# Substitutions in an antibody Fv designed against a Pseudoxanthomonas Hpt domain-containing protein

The target was an Hpt domain-containing protein from Pseudoxanthomonas.

Target sequence: MKMGREQTPPYPVLAALLGGDGRKMRSILRVFHLSVSKDIEAIEQAAARGQWFVVLRLAHRISIGCRQIGEERMAEELISDVVSAIECARTGAGSFARQFRGARHGLIQVLNLAEAYAAADELDSVA

Starting Fv, numbered sequentially along each chain: VH: EVQLVQSGAEVKKPGASVKVSCKASGFTVPDYKMHWVRQRPGQGLEWIGWIYPARSSTMFDPKFQGKARITVDASISTAYLELSRLRSDDTAVYYCSRTQFLYWGQGTLVTVSS VL: AVVMTQTPLSLPVTLGQPASISCKSSQSDPSRKGKSLINWFQQRPGQSPKRLIYLASNRSSGVPDRFSGSGSGTDFTLKISRVEAEDLGVYYCWQIFYITYTFGQGTKLEIK

Predicted starting complex, target first:
């Protein structure tokens, strides 16, 4: 019989890929956080220069990372939102930055969760 | 082991500036957000801002925008908080902390008085 | 701006009895997996804060199981099932909202 309340493990997709190795999961999530943070800024810089192929390439890279950690919905929404934001910018219907704001917010939410999990055992591993 | 060691107490006059240091060890400083938090006498914690050195980016609580500046010298693993145009209500203990506030410096008392 | 409101601000307790602390945020910003990014600190007198709970309900390692966190949306609770003398201090909730951080005012836990 189980005792007390259970905590649902975060990132079940990543855990299945890594056999539940918490240290590897946290390391991968830290790398994911660093990489995606960099790519978000790179997207905004490339968009400011009208480099739409670069924007799509960066968005695709982020979406792959999101799927690997189990953020499937964010991966799909990111590609859709970036394509729409490019179209708005190219047709003059709006700015890329304004149209991308929702996706940027969603990515930041994904990053905040990854950061919280990746940090969870640092104090816990000190003997 | 992760450690954050801060510079010593400061006494300043209104209108002056102060720069508090936070020397880090046990981790690769550019890979982590470094926070500054203050605690005024008898009051709670107030987040000032963070720096993410690998991204060369900062963010501040609006009330500190333009008053606080946060920098890192990665070559000596040291973060800095600089506060300008000090007033008496800036008297507080100033803490540095790392990502998710898991590790804290010992605090630096900054006293602003005439 | 996000405001975190804790109640009560002062909580006198009898050792061995339960304690409950409320934290309410003016806005919600949950993770995409429905997890709330609410954390709870304990700050003992003269010490730096120590994290007790992360992601609303996860205990940090080494934190006794008499501490529990719960809640969702904008309403969160820290409970201590049986208060011990070492639990004296101030308890803070804090939240990441987008890219900024907000602390509650703190709740001082004191023994009657």
């Amino acid at each position: 019989m189980k005792m007390g309340r259970e905590q649902t493990p975060p990132y079940p997709v990543l855990a299945a890929l890594l056999g539940g190795d918490g240290r590897k999961m946290r390391s991968i999530l830290r790398v994911f956080h660093l990489s995606v943070s960099k790519d978000i800024e790179a997207i905004e810089q490339a968009a400011a220069r009208g480099q739409w192929f670069v924007v799509l390439r960066l968005a695709h890279r982020i979406s792959i990372g999101c799927r690997q950690i189990g953020e499937e919905r964010m991966a799909e929404e990111l590609i859709s939102d970036v394509v729409s934001a490019i179209e708005c910018a190219r047709t003059g219907a709006g700015s890329f930055a304004r149209q991308f704001r929702g996706a940027r917010h969603g990515l930041i939410q994904v990053l905040n969760l990854a950061e919280a999990y990746a940090a969870a055992d640092e104090l816990d591993s000190v003997a | 082991e992760v450690q954050l060691v801060q510079s010593g107490a400061e006494v300043k006059k209104p209108g002056a500036s102060v720069k508090v240091s936070c020397k880090a060890s046990g981790f690769t400083v550019p890979d982590y957000k470094m926070h500054w938090v203050r605690q005024r006498p008898g009051q709670g914690l107030e987040w000032i801002g963070w720096i993410y050195p690998a991204r060369s980016s900062t963010m501040f609580d609006p009330k500190f925008q333009g008053k606080a500046r946060i920098t890192v010298d990665a070559s000596i693993s040291t973060a800095y908080l600089e506060l300008s145009r000090l007033r008496s209500d800036d008297t507080a203990v100033y803490y540095c902390s790392r990502t998710q506030f898991l590790y804290w410096g010992q605090g630096t008392l900054v006293t602003v008085s005439s | 701006a996000v405001v975190m409101t804790q109640t009560p601000l002062s909580l006198p307790v009898t050792l061995g009895q339960p304690a409950s602390i409320s934290c309410k945020s003016s806005q919600s910003d949950p993770s995409r997996k429905g997890k709330s990014l609410i954390n709870w600190f304990q700050q003992r007198p003269g010490q730096s804060p120590k994290r007790l709970i992360y992601l609303a309900s996860n205990r940090s390692s080494g934190v006794p199981d008499r501490f529990s966190g719960s809640g969702s949306g904008t309403d969160f609770t820290l409970k201590i099932s049986r208060v011990e003398a070492e639990d004296l201090g101030v308890y803070y909730c804090w939240q990441i909202f987008y890219i900024t951080y907000t602390f509650g005012q703190g709740t001082k836990l004191e023994i009657k």

All structures and binding changes described here were predicted by computation, and none was measured.

## 1. VH A54Q + VL L55K

VH A54Q + VL L55K was predicted to weaken binding greatly. In the starting design, VH Ala54 in CDR-H2 only grazed target Leu34, while VL Leu55 in CDR-L2 lay against target Leu113 and Ala116. The variant could not be placed reliably on the target. A lysine probably suited that nonpolar patch poorly, but its effect could not be separated from that of the glutamine. The starting design remained the current lead.

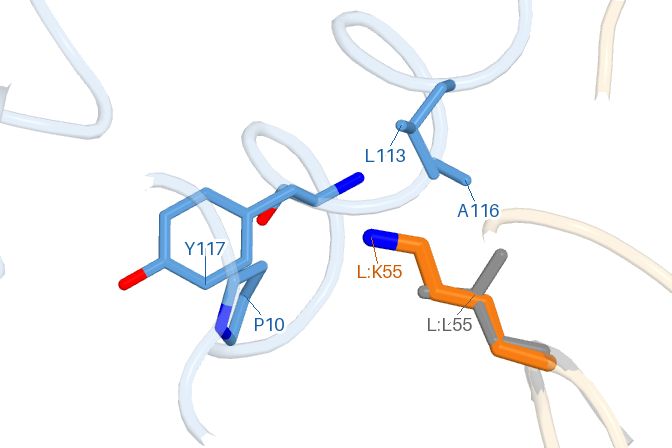
VL L55K, overlaid on the earlier design's pose, with the old side chain in gray, the new one in orange and target Pro10, Leu113, Ala116 and Tyr117 in blue. Throughout, dashed lines are the polar contacts of just the one model drawn; the text counts only contacts that most of the models share.

## 2. VH Y103T

Compared with the current lead, the VH Y103T variant was judged worse in predicted binding. VH Tyr103 in CDR-H3 had no persistent target contact, and the variant's binding mode was uncertain, so contacts did not explain the loss. The aromatic ring may have supported the shape of the loop. Tyrosine was retained.

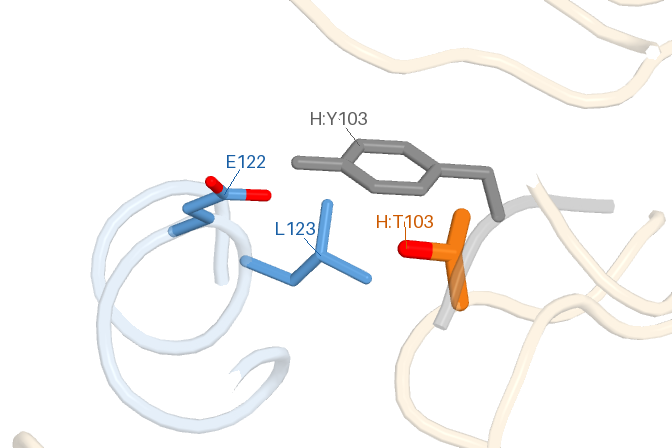
VH Y103T with target Glu122 and Leu123.

## 3. VL S31M

Predicted affinity fell with VL S31M. VL Ser31 in CDR-L1 had rested against target Leu113. Although methionine would ordinarily be a reasonable partner for leucine, the variant gave no dependable arrangement of the complex, leaving the cause unclear. It was not carried forward.

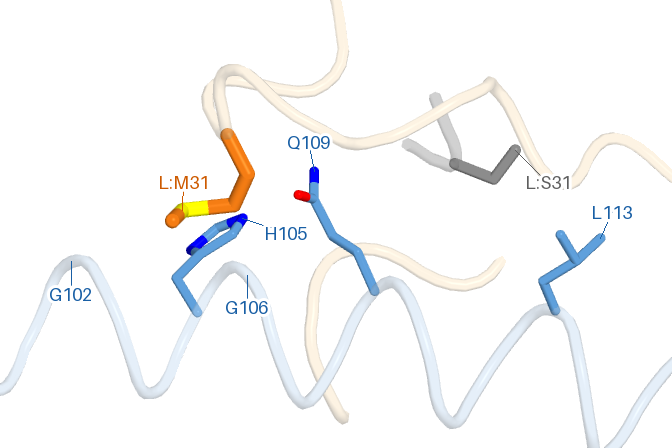
VL S31M, overlaid on the earlier design's pose, with target His105, Gly106, Gln109 and Leu113.

## 4. VH R55A + VL S31H

For this Fv, VH R55A + VL S31H was predicted to help binding. VH Arg55 in CDR-H2 had lain along target Ser37, Lys38 and Glu41, with a hydrogen bond to the Ser37 backbone and a salt bridge to Glu41. Alanine kept only the packing against Ser37. At VL position 31, histidine contacted target His105, whereas serine had contacted Leu113.

The Fv also shifted. VL Ser61 gained a hydrogen bond to target Asp124, while VH Tyr32 and VL Ser57 lost theirs to target Arg30 and Gln7, respectively, and VL Arg32 lost its salt bridge to target Glu77. The new orientation may have fitted better despite these losses, but neither substitution could be credited alone. The variant became the current lead.

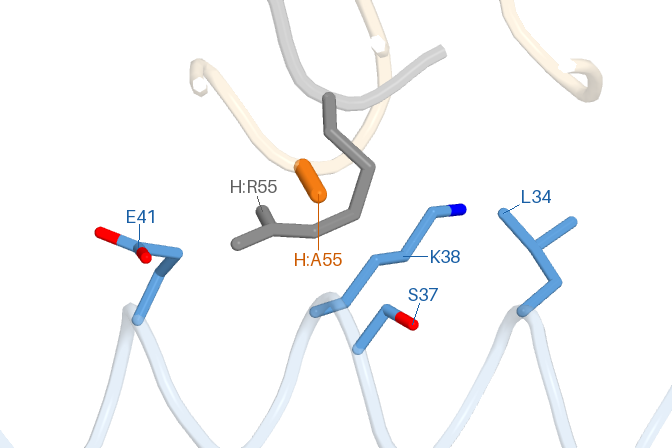
VH R55A with target Leu34, Ser37, Lys38 and Glu41.

## 5. VH R98K + VL S61N

In the model, VH R98K + VL S61N left the interface about as strong as before. In CDR-H3, lysine preserved the salt bridge that VH Arg98 made with target Glu122. In CDR-L2, asparagine preserved the hydrogen bond to target Asp124 and added some packing there.

Elsewhere, VH Gln100 gained a hydrogen bond to the target Asn112 backbone and VL Lys35 a salt bridge to target Glu71, while VH Lys33 stopped packing against target Glu115. Both replacements apparently did much the same job as the originals, and neither was kept.

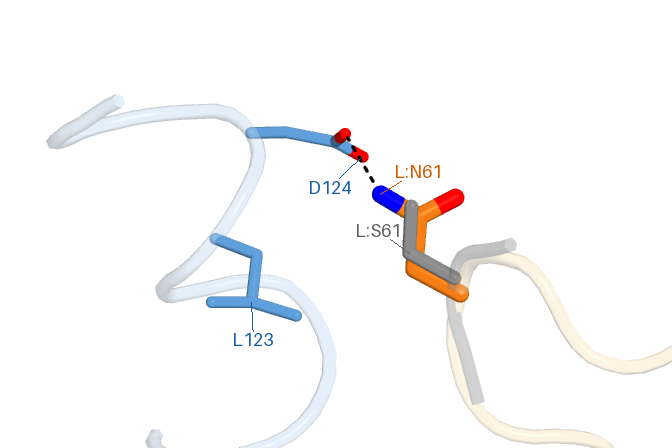
VL S61N with target Leu123 and Asp124.

## 6. VH S57Y + VL G34V

VH S57Y + VL G34V weakened computed binding. In CDR-H2, tyrosine packed against target Glu41, which VH Ser57 had only brushed. In CDR-L1, valine made marginal contact with target Gln109, where VL Gly34 had no stable partner. These added contacts did not account for the decline. A branched residue may have strained a loop that favored glycine, although the tyrosine could also have been responsible. The current lead was unchanged.

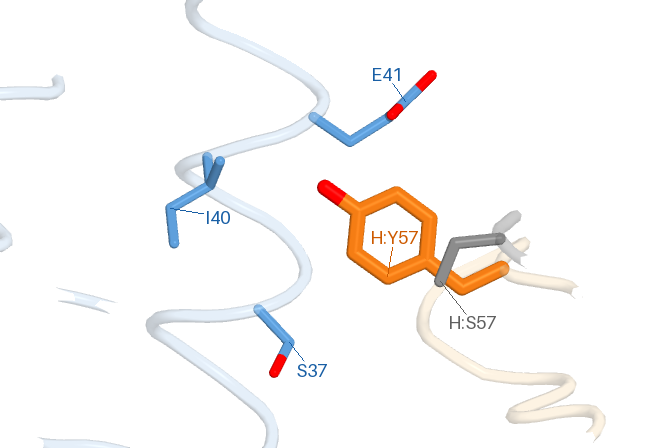
VH S57Y with target Ser37, Ile40 and Glu41.

## 7. VL S57Q

The VL S57Q variant was judged roughly equivalent to the current lead in predicted binding. VL Ser57 in CDR-L2 no longer had a consistent target contact, and the longer glutamine scarcely reached target Gln7. A hydrogen bond from VH Tyr103 to the target Glu122 backbone, present in the current lead, disappeared without evident cost. VL position 57 appeared peripheral, and serine was retained.

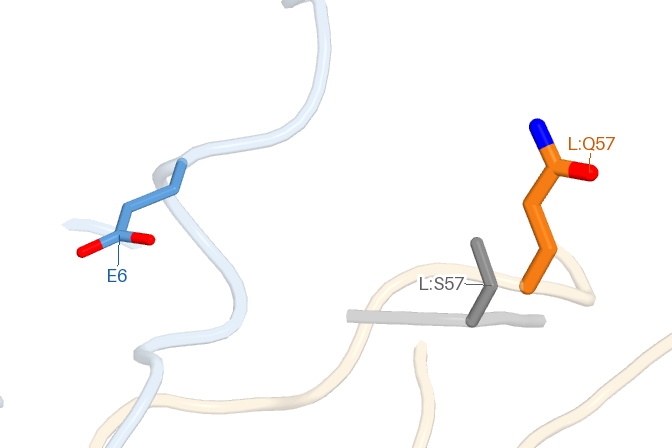
VL S57Q with target Glu6.

## 8. VH Y32K + VH T99N

Predicted affinity stayed about level with VH Y32K + VH T99N. In CDR-H1, lysine lay against target Arg30 as tyrosine had, but brought like charges together. In CDR-H3, the packing of VH Thr99 against target Glu115 gave way to a faint contact between asparagine and target Ala119.

As the Fv moved, VH Arg98 lost its salt bridge to target Glu122, and VH Gln100 lost its hydrogen bond to target Glu115 and its contact with Ala116. These seemingly unfavorable changes left the neutral result unexplained. The variant was not adopted.

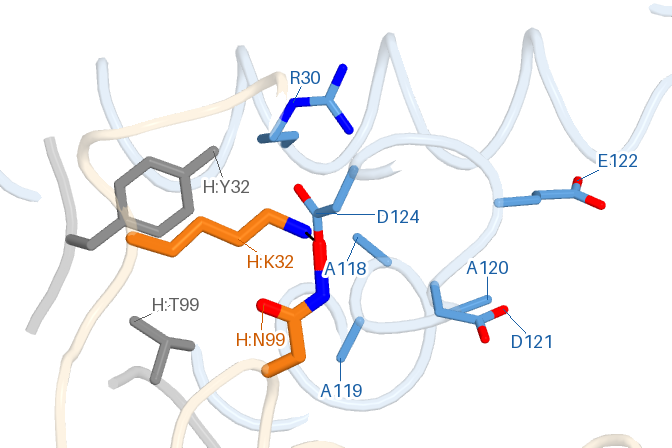
VH Y32K + VH T99N with target Arg30, Ala119, Ala120 and Glu122.

## 9. VL I96L

VL I96L was essentially neutral for modelled binding. In CDR-L3, leucine sat against target Asn112 just as isoleucine had, although VH Tyr103 again lost its hydrogen bond to the target Glu122 backbone. Exchanging one aliphatic isomer for another probably offered the target's polar amide nothing new. The current lead stood.

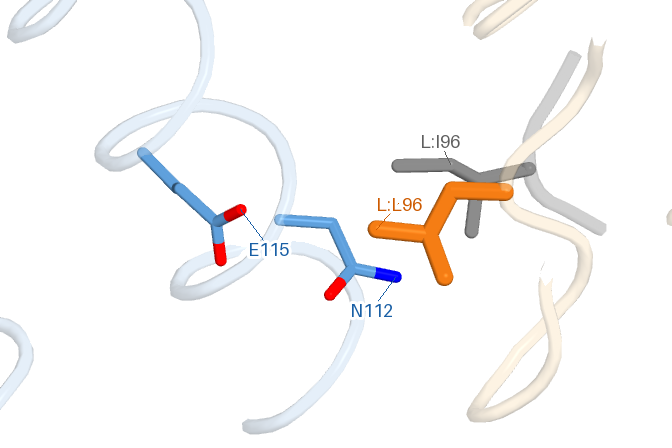
VL I96L with target Asn112 and Glu115.

## 10. VH Y52D

According to the model, VH Y52D severely weakened the interface. VH Tyr52 in CDR-H2 had hydrogen-bonded to target His33 and covered the helical surface formed by His33, Leu34 and Ser37. Aspartate made no lasting contact, presumably because a short, charged side chain could replace neither the reach nor the broad face of the ring.

The Fv repositioned, gaining some contacts, including a hydrogen bond from VH Tyr32 to target Arg30, and losing others, including the packing of VH Lys33 against target Glu115. The gains evidently did not compensate, and tyrosine was retained.

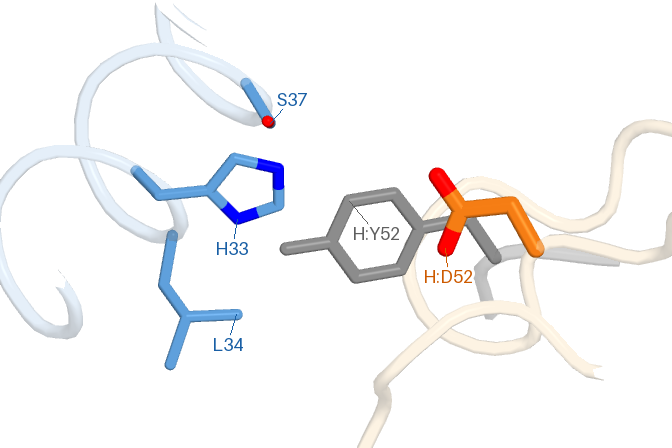
VH Y52D with target His33, Leu34 and Ser37.

## 11. VH D31T

VH D31T was predicted to weaken binding. VH Asp31 in CDR-H1 had leaned on target Leu34, whereas threonine found no regular partner. The orientation changed, bringing VH Val29 against target Arg30 and moving VH Thr99 from target Glu115 to Ala119. VH Arg98 lost its salt bridge to target Glu122, and VH Tyr103 its packing against target Leu123. The aspartate may therefore have helped to seat VH as a whole, and it stayed in the current lead.

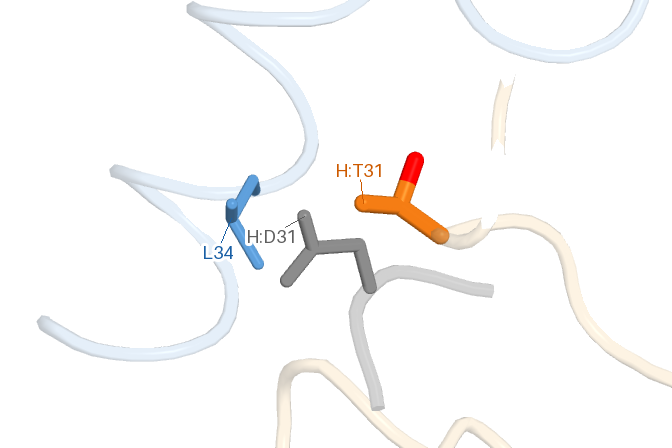
VH D31T with target Leu34.

## 12. VL S57L

Set against the current lead, the VL S57L variant showed similar computed binding. Leucine packed against target Gln7, where serine had made no sustained contact. As neither glutamine nor leucine made a clear difference, contact with this N-terminal part of the target seemed to contribute little. The substitution was not kept.

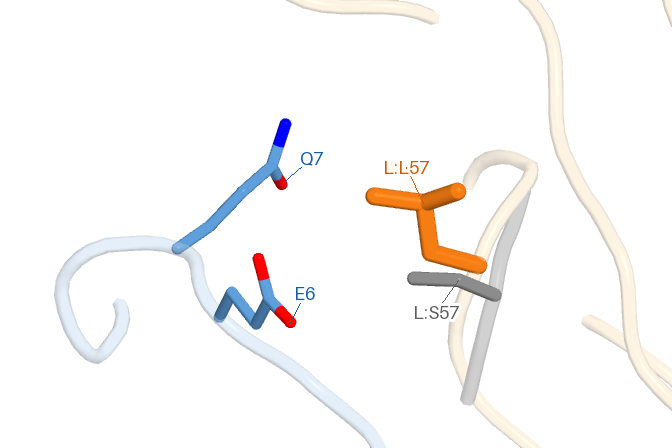
VL S57L with target Glu6 and Gln7.

## 13. VL R32Y

Predicted affinity rose with VL R32Y. In the current lead, VL Arg32 in CDR-L1 had no stable target partner. Tyrosine hydrogen-bonded to Glu71 in a target loop and packed against it and the helical residues Gln109, Val110 and Leu113. A rigid ring with a polar tip probably suited this site, where nonpolar side chains bordered a carboxylate.

The gain came despite the loss of hydrogen bonds from VL Asp29 to target Gln109 and from VH Tyr103 to the target Glu122 backbone, and of packing between VL His31 and target His105. The variant became the current lead.

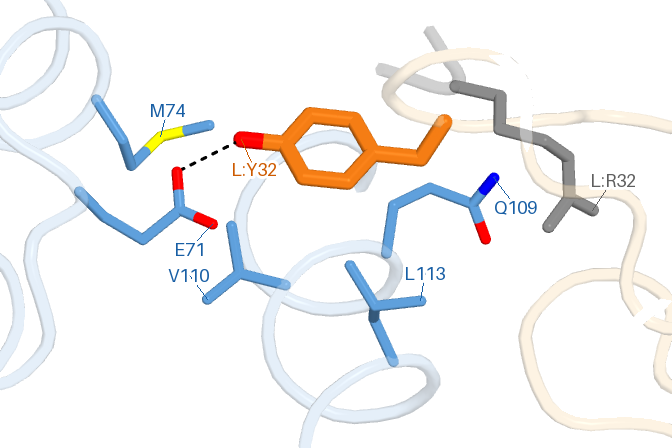
VL R32Y with target Glu71, Met74, Gln109, Val110 and Leu113.

## 14. VL I96Q

In this Fv, VL I96Q helped predicted binding. VL Ile96 by now only skimmed target Asn112. Glutamine packed against that residue and hydrogen-bonded to both it and target Glu115, while VH Gln100 gave up its own hydrogen bond to Glu115. Together with the neutral leucine substitution in an earlier background, this suggested that the site rewarded an amide able to donate and accept hydrogen bonds. The substitution was carried into the current lead.

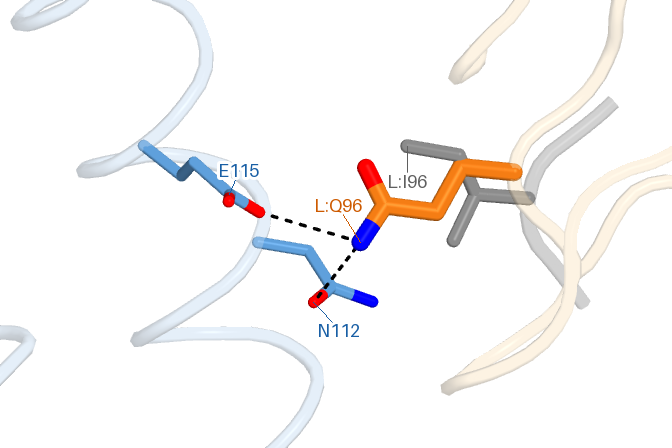
VL I96Q with target Asn112 and Glu115.

## 15. VL K33N + VL Y98E

The model indicated that VL K33N + VL Y98E weakened the interface greatly. In CDR-L1, the salt bridge from VL Lys33 to target Glu71 was replaced by a glancing contact between asparagine and target Leu113. In CDR-L3, glutamate kept the backbone hydrogen bond that VL Tyr98 had made to target Asn112, but lost the ring's packing against Ile108 and Gln109. It instead formed a salt bridge with target Arg104 and hydrogen-bonded to and packed against His105.

VL His31 and VL Tyr32 also lost contact with target Gln109. The new polar interactions apparently could not offset this looser hold on the helix and loop, although each substitution's share was unresolved. Neither was kept.

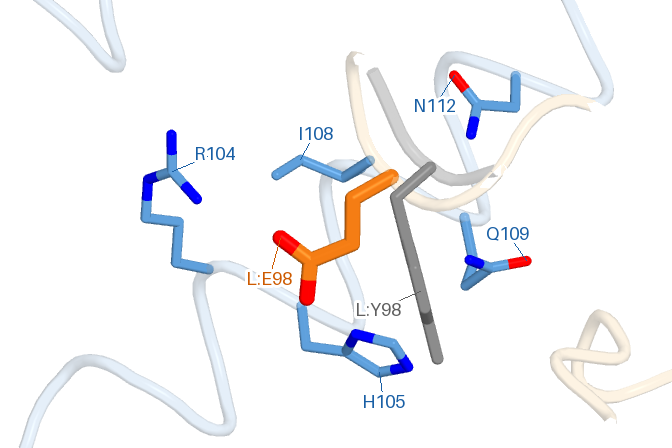
VL Y98E with target Arg104, His105, Ile108, Gln109 and Asn112.

## What the predictions favored

The best design was variant 14, which carried VH R55A + VL S31H + VL R32Y + VL I96Q. It was predicted to bind far better than the starting Fv, and its interface was modelled with confidence.

Final sequence: VH: EVQLVQSGAEVKKPGASVKVSCKASGFTVPDYKMHWVRQRPGQGLEWIGWIYPAASSTMFDPKFQGKARITVDASISTAYLELSRLRSDDTAVYYCSRTQFLYWGQGTLVTVSS VL: AVVMTQTPLSLPVTLGQPASISCKSSQSDPHYKGKSLINWFQQRPGQSPKRLIYLASNRSSGVPDRFSGSGSGTDFTLKISRVEAEDLGVYYCWQQFYITYTFGQGTKLEIK

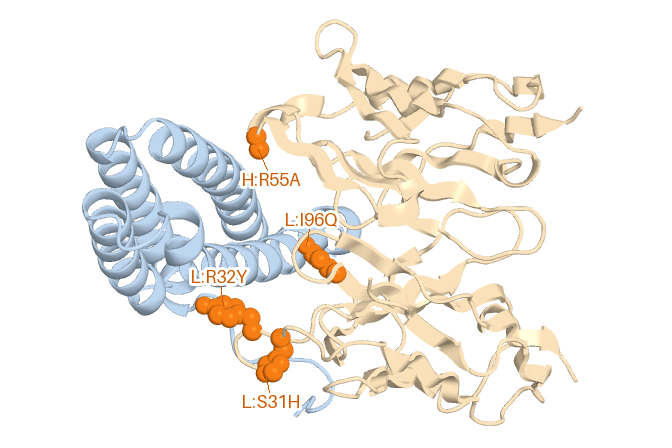
The final complex, with the target in pale blue, the Fv in pale orange and the side chains that differ from the start as orange spheres.

The predictions favored a binder spanning the target's helical surfaces at Arg30 to Glu41 and Ile108 to Glu122. Single substitutions gave the clearest support for tyrosine at VH 52 against target His33 and Leu34, tyrosine at VL 32 between target Glu71 and Leu113, and glutamine at VL 96 facing target Asn112 and Glu115. VH Asp31 and VH Tyr103 were each preferred to threonine.

Paired substitutions pointed less firmly to a nonpolar residue at VL 55 over target Leu113 and Ala116, a positive charge at VL 33 beside target Glu71, and an aromatic ring at VL 98 on target Ile108. Alanine at VH 55 and histidine at VL 31 were favored as a pair, whereas VL 57 tolerated both polar and nonpolar side chains.

The predictions argued against trading the aromatic or aliphatic packing at VH 52, VL 55 and VL 98 for charge, against methionine at VL 31, and against enlarging VH 57 and VL 34 together. Added contact alone did not reliably raise predicted affinity. The clearest gains came where a poorly engaged residue was replaced by one that matched the chemistry of the target surface in front of it.